Student: The target is sporulation protein YqfC from Bacillota: MGKGRMILQRLADGADLSAEPLPGQPIVEIAGDRRVLIENHFGVKEYSREKIGVKVKYGLVCVCGCNLELIRMTKEQLIISGRIDAVTLIRRG

The starting antibody Fv, with its heavy (HC) and light (LC) chains each numbered sequentially, is: VH: QVQLQESGAGLVKPSETLSLTCGVAGGSIIDYFLSWIRQPPGKGLEWIGEIFLAEYTFYNPSLKSRVTISVDTSKSQFSLKLSSVTAADTAVYYCARTDEDEESPIGFAYWGQGTLVTVSS VL: DIQMTQSPSILSASVGDRVTITCRASQSVLDFLAWYQQKPGKAPTLVIYDASRLQSGVPSRFSGTESGTEFTLTISSLQPDDFATYYCQQYGGPLWTFGQGTKLEIK

Tutor: Every structure and outcome here comes from comparing computed models of the complex, not from measurement.

Student: What do HC Phe33Asp and LC Gly92Met together do to binding?

Tutor: They improve predicted binding, and this variant becomes the template. In CDR-H1, Asp33 trades the ring's packing on target Lys55 and Leu60 for a salt bridge with target Lys45. In CDR-L3, Met92 keeps the backbone hydrogen bond to target Val44 and adds a flexible, nonpolar side chain against target Gly43 and Met73. Either mutation could account for the gain.

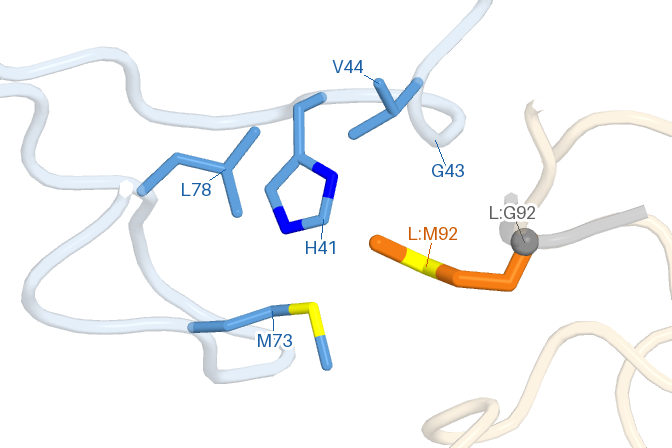
LC Gly92Met, with the old residue gray, the new one orange, and target His41, Gly43, Val44, Met73 and Leu78 blue. Only one of the repeated predictions is pictured each time, with dashes for its possible hydrogen bonds; only those that persist from model to model count as bonds in the text.

Student: Would LC Gly93Val help or hurt the interaction?

Tutor: It is predicted to hurt badly. This CDR-L3 glycine only grazes target Val44. Valine rests against that residue, but neighboring LC Met92 loses target Gly43. Branching so near the backbone may disturb the loop.

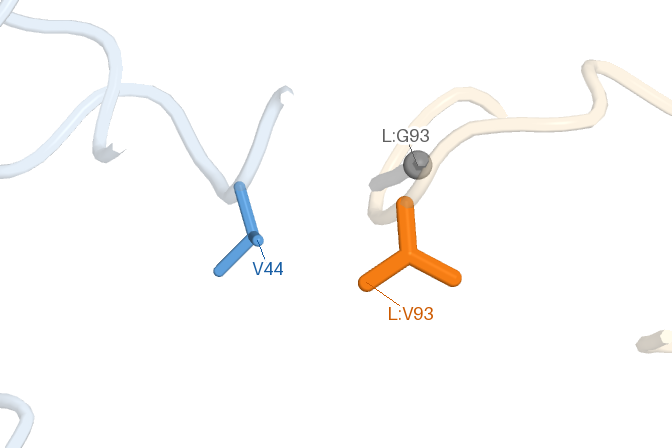
LC Gly93Val beside target Val44.

Student: Does the binder attach better after HC Glu100Asp and HC Pro105Ile?

Tutor: No, it is expected to attach far less well. In the template, both CDR-H3 residues lie against target Phe42, and Glu100 forms a salt bridge with target Lys55. The variant cannot be placed reliably on the target, so its contacts offer no explanation. Losing proline's rigidity is one possibility.

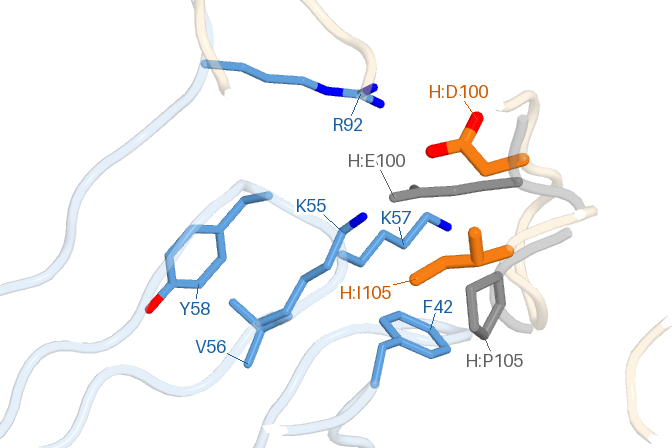
HC Glu100Asp and HC Pro105Ile with target Phe42, Lys55, Lys57 and Arg92.

Student: Would LC Phe32Leu with LC Pro94Thr hurt the binder's grip?

Tutor: Yes, the modelled grip weakens greatly. Phe32 in CDR-L1 covers target His41, Phe42 and Gly43, while Pro94 in CDR-L3 meets target Val44, Lys45 and Glu46. No dependable arrangement emerges for the variant. The broad aromatic face, the rigid proline or both may be needed along this stretch.

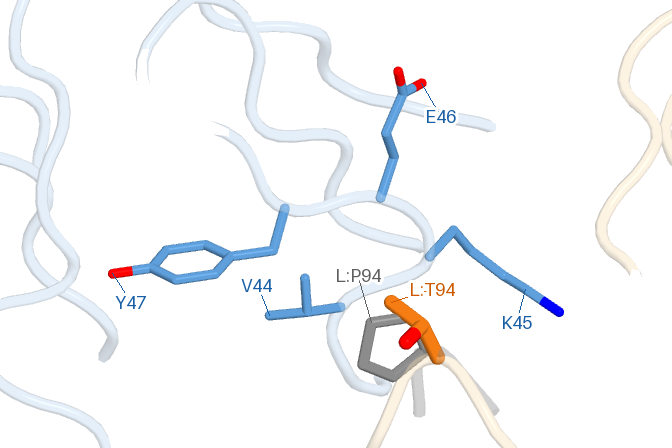
LC Pro94Thr with target Val44, Lys45, Glu46 and Tyr47.

Student: Do HC Glu103His, LC Ser28Arg and LC Asp31Arg make a weaker binder?

Tutor: Yes, a weaker one in the prediction. HC His103 settles on target Pro23, which glutamate only brushes, and LC position 28 stays at the fringe of target Met73. LC Arg31 swaps aspartate's contact with target Lys75 for a hydrogen bond to the target His41 backbone, and LC Asp50 loses its salt bridge to that lysine. Extra positive charge plausibly suits this lysine-rich surface poorly.

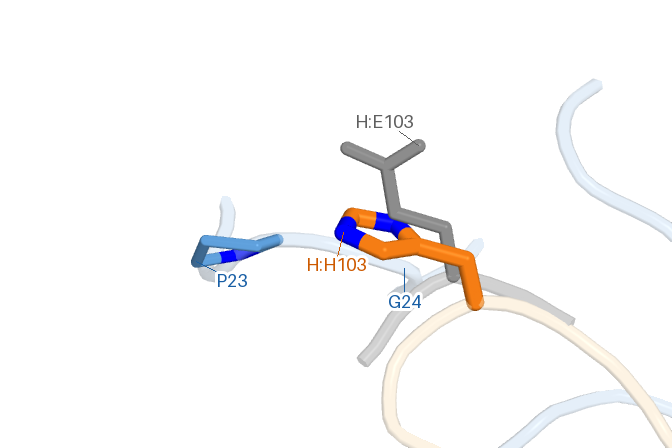
HC Glu103His near target Pro23 and Gly24.

Student: And the effect of LC Gly93Glu on binding?

Tutor: It sharply impairs computed binding. Like glycine, glutamate hardly reaches target Val44, so its charge finds no partner. Despite some new heavy-chain contacts, LC Met92 leaves target Gly43 and HC Glu102 loses its backbone hydrogen bond to target Lys57, suggesting a shifted fit.

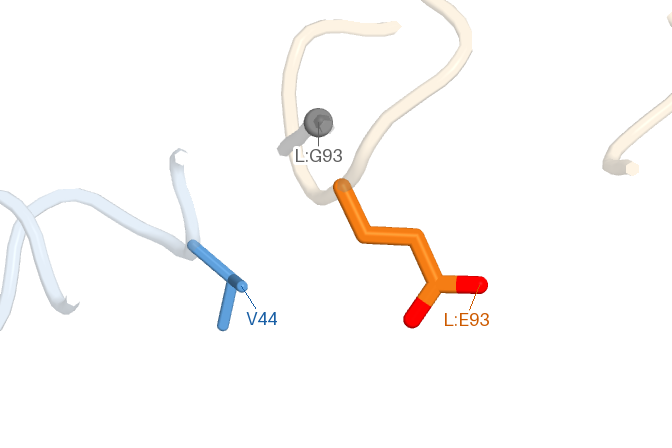
LC Gly93Glu beside target Val44.

Student: Would LC Leu30Gly plus LC Pro94Tyr help or hurt?

Tutor: They are predicted to hurt a great deal. Tyr94 keeps proline's contacts, reaches target Tyr47 and adds a backbone hydrogen bond with target Val44. But Gly30 gives up leucine's hold on target Met73 and Thr74, and the salt bridge from LC Asp50 to target Lys75 disappears. Those losses may outweigh the additions, though tyrosine could carry its own cost.

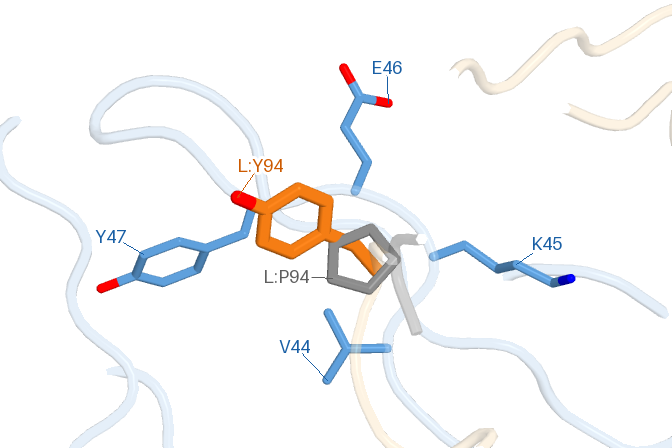
LC Pro94Tyr with target Val44, Lys45, Glu46 and Tyr47.

Student: Is attachment better with HC Asp33Gly, HC Leu53Ile and HC Ser104Arg?

Tutor: No, modelled attachment is poorer. Gly33 has no side chain to pair with target Lys45. In CDR-H2, leucine spans target Ile90, Arg91 and Arg92, whereas isoleucine meets only the last. Arg104 makes fuller contact with target Phe42 than serine does, but removing an acid while adding a base may be unfavorable on this positive surface.

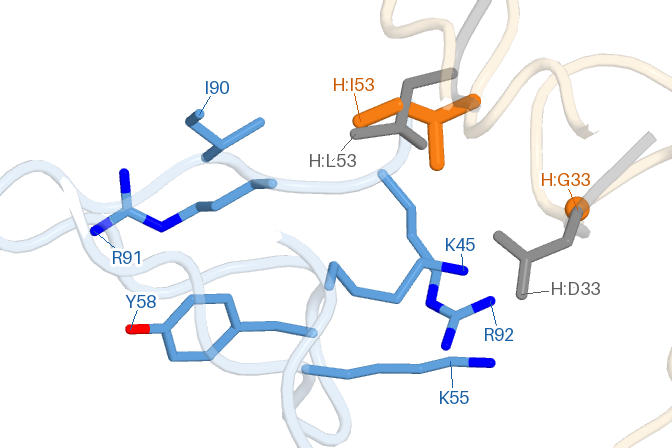
HC Leu53Ile and HC Asp33Gly with target Lys45, Lys55, Ile90, Arg91 and Arg92.

Student: Would HC Asp31Gln and LC Leu30Gln loosen the grip?

Tutor: Yes, severely, according to the prediction. HC Gln31 retains the backbone hydrogen bond to target Arg92 and adds a bond to the target Gly93 backbone. LC Gln30 keeps target Thr74 but leaves target Met73 for Lys75, bonding to its backbone. The extra hydrogen bonds apparently fail to repay the lost charge or nonpolar packing.

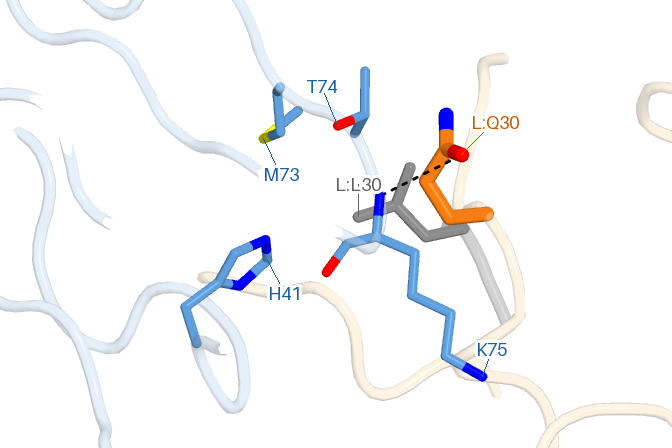
LC Leu30Gln with target His41, Met73, Thr74 and Lys75.

Student: Is the binder weaker with HC Glu100Tyr, LC Leu30Met and LC Asp31Tyr?

Tutor: Yes, it is expected to be much weaker. Both light-chain replacements keep their target partners, Met73 and Thr74 for position 30 and Lys75 for position 31. HC Tyr100 still meets target Phe42 but cannot form the salt bridge to target Lys55, and HC Glu102 loses its bond to target Lys57. Removing two acids beside lysines is a likely cost.

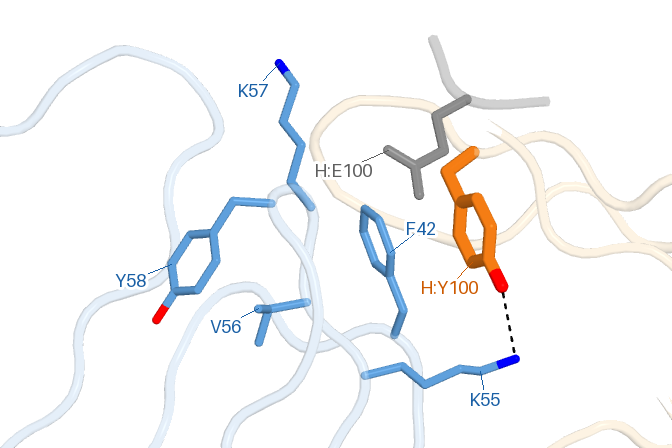
HC Glu100Tyr with target Phe42, Lys55 and Lys57.

Student: What does LC Met92Tyr do to binding?

Tutor: It impairs predicted binding. Tyrosine preserves the contacts with target Gly43 and Met73 and the backbone bond to target Val44, while adding packing against target His41 and Val44. These contacts do not explain the decline; perhaps flexible methionine fits more comfortably than a rigid ring.

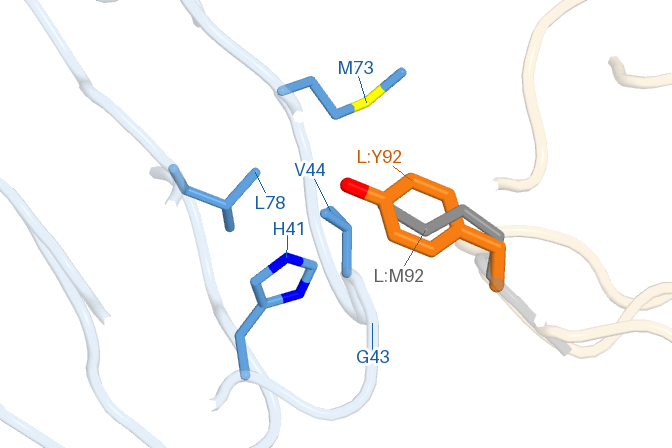
LC Met92Tyr with target His41, Gly43, Val44 and Met73.

Student: Would HC Tyr32Phe with HC Glu100Asp help or hurt?

Tutor: Neither, really: computed binding is about the same, and the template stays. HC Phe32 loses only a marginal contact with target Arg92. Asp100 keeps target Phe42 and the salt bridge to target Lys55, and also pairs with target Arg92. The shorter acid seems acceptable, which casts suspicion on HC Pro105Ile in the earlier pairing.

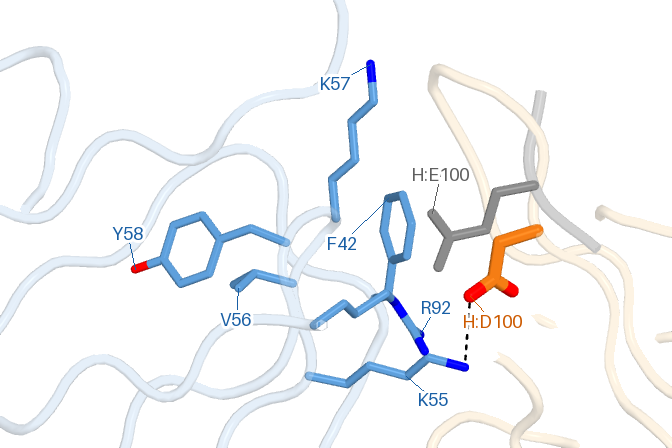
HC Glu100Asp with target Phe42, Lys55 and Arg92.

Student: Does it attach better after HC Asp33Phe, HC Thr98Asp and HC Glu103Asp?

Tutor: Yes, it is predicted to attach better, and all three join LC Met92 in the template. Restoring Phe33 gives up the salt bridge to target Lys45 but recovers packing on target Lys55 and Leu60. In CDR-H3, Asp98 forms a salt bridge with target Lys55 where threonine has no stable contact, while Asp103 remains peripheral. That lysine now has both a ring against it and another acid for its charge, a plausible benefit, although no mutation is tested alone.

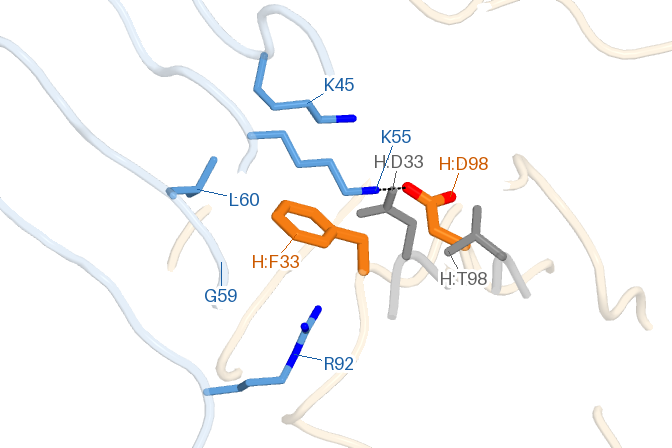
HC Asp33Phe and HC Thr98Asp with target Lys45, Lys55 and Leu60.

Student: Would HC Phe33Tyr, HC Phe58Gln and LC Phe32Val hurt the grip?

Tutor: Yes, modelled binding falls steeply. In the template, HC Phe33 rests on target Lys55 and Leu60, HC Phe58 on target Lys45, Glu46 and Leu60, and LC Phe32 on target His41 through Gly43. The variant's placement is too uncertain to read contacts from, so lost aromatic packing is only a reasonable guess.

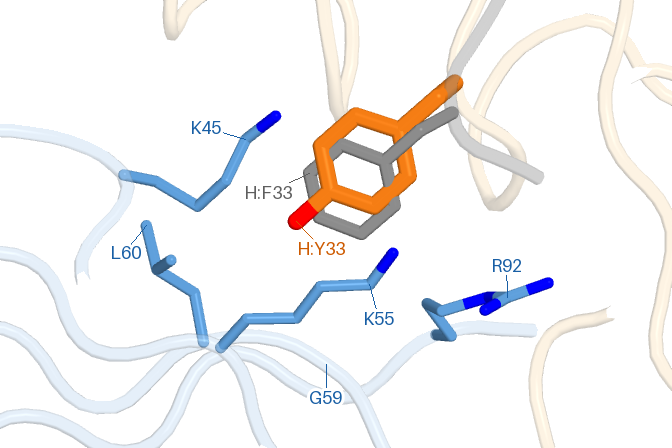
HC Phe33Tyr with target Lys45, Lys55 and Leu60.

Student: Do HC Leu53Ala and LC Pro94Ala make it a weaker binder?

Tutor: Yes, it is computed to be weaker. Ala53 loses leucine's contact with target Arg92, and HC Asp31 stops packing there too. Ala94 keeps target Lys45 and gains target Glu46 and a backbone bond to target Val44. Reduced cover for the arginine or a more flexible CDR-L3 could be responsible.

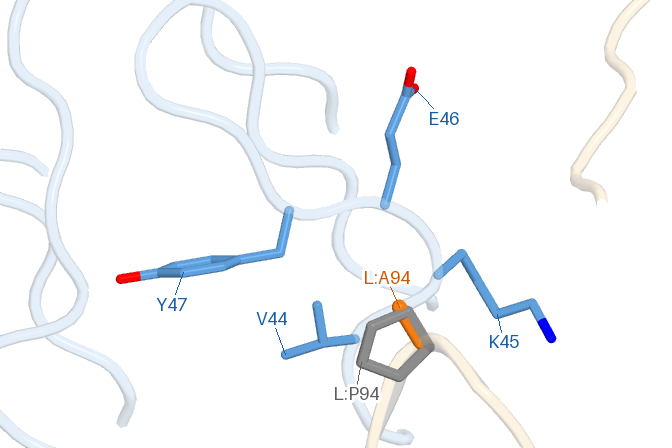
LC Pro94Ala with target Val44, Lys45 and Glu46.

Student: How does HC Leu53Phe alone affect binding?

Tutor: It impairs predicted binding. The ring lies on target Ile90 instead of Arg92. HC Tyr32 picks up that arginine, but LC Asp31 loses target Lys75. Leucine's shape seems to matter more here than nonpolar bulk.

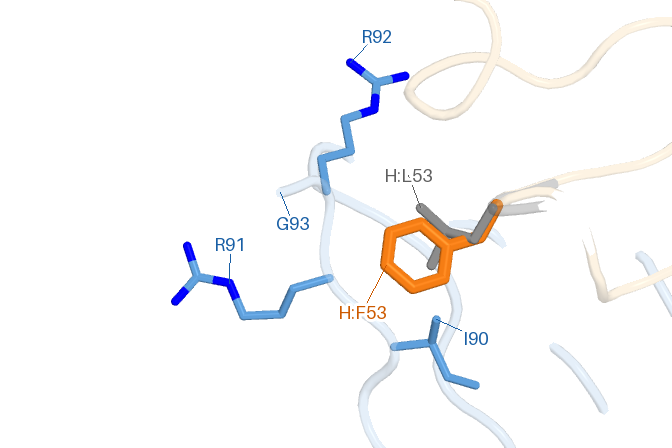
HC Leu53Phe with target Ile90, Arg91, Arg92 and Gly93.

Student: Would LC Gly93Trp help or hurt?

Tutor: It is predicted to help, and it enters the template. Where glycine merely skims target Val44, tryptophan reaches a hydrophobic patch of target Tyr47, Leu70 and Met73. HC Glu50 also gains packing on target Lys45, and LC Pro94 on target Glu46. Neither valine nor glutamate reaches that patch, so replacing glycine seems to pay when the side chain is large and nonpolar enough to cover it.

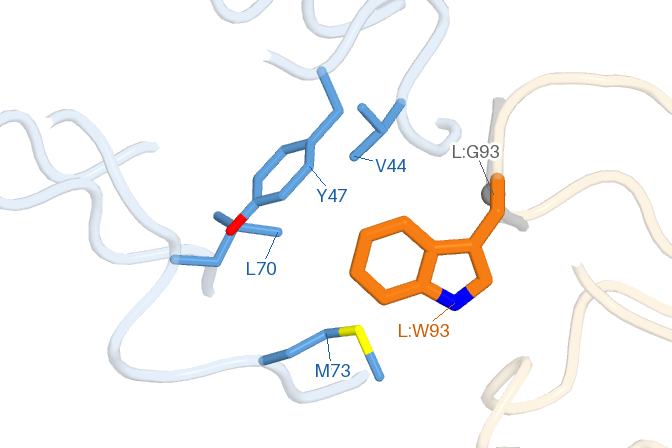
LC Gly93Trp with target Val44, Tyr47, Leu70 and Met73.

Student: Which design is best overall?

Tutor: The one carrying HC Thr98Asp, HC Glu103Asp, LC Gly92Met and LC Gly93Trp, with HC Phe33 back as it began. Its interface is modelled with confidence, and its predicted binding is far better than the starting design's. Its sequence is: VH: QVQLQESGAGLVKPSETLSLTCGVAGGSIIDYFLSWIRQPPGKGLEWIGEIFLAEYTFYNPSLKSRVTISVDTSKSQFSLKLSSVTAADTAVYYCARDDEDEDSPIGFAYWGQGTLVTVSS VL: DIQMTQSPSILSASVGDRVTITCRASQSVLDFLAWYQQKPGKAPTLVIYDASRLQSGVPSRFSGTESGTEFTLTISSLQPDDFATYYCQQYMWPLWTFGQGTKLEIK

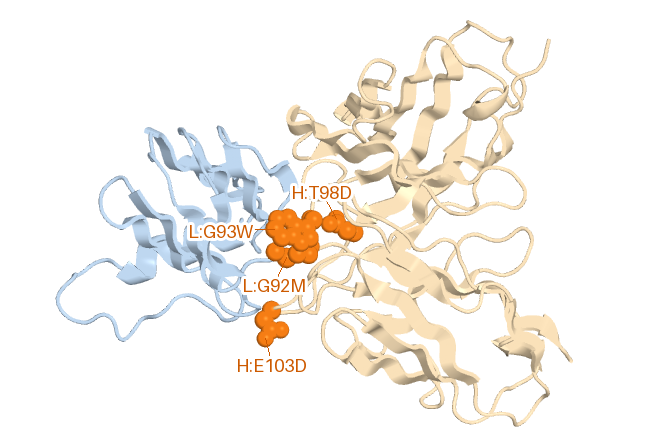
The whole final complex, with the target pale blue, the binder pale orange and side chains that differ from the start as orange spheres.

Student: What does this target want from a binder?

Tutor: The predictions favor acids facing its basic residues: HC Glu50 at target Lys45, HC Asp98 at target Lys55, glutamate or aspartate at HC position 100 between target Lys55 and Arg92, and LC Asp31 and Asp50 by target Lys75.

They also favor closely fitted nonpolar side chains. HC Phe33 and Phe58 cover target Leu60 and nearby lysines, HC Leu53 meets target Arg92, and LC Phe32 and HC Pro105 lie against target Phe42. LC Leu30, Met92 and Trp93 gather around target Met73, with the tryptophan extending to target Tyr47 and Leu70, while LC Pro94 sits along target Val44 to Glu46.

They disfavor valine or glutamate at LC position 93, tyrosine at LC position 92 and phenylalanine at HC position 53. With less certainty, because those mutations come in groups, they argue against adding positive charge or giving up the interface's prolines, leucines and LC Phe32. Extra contacts or hydrogen bonds alone do not guarantee better predicted binding.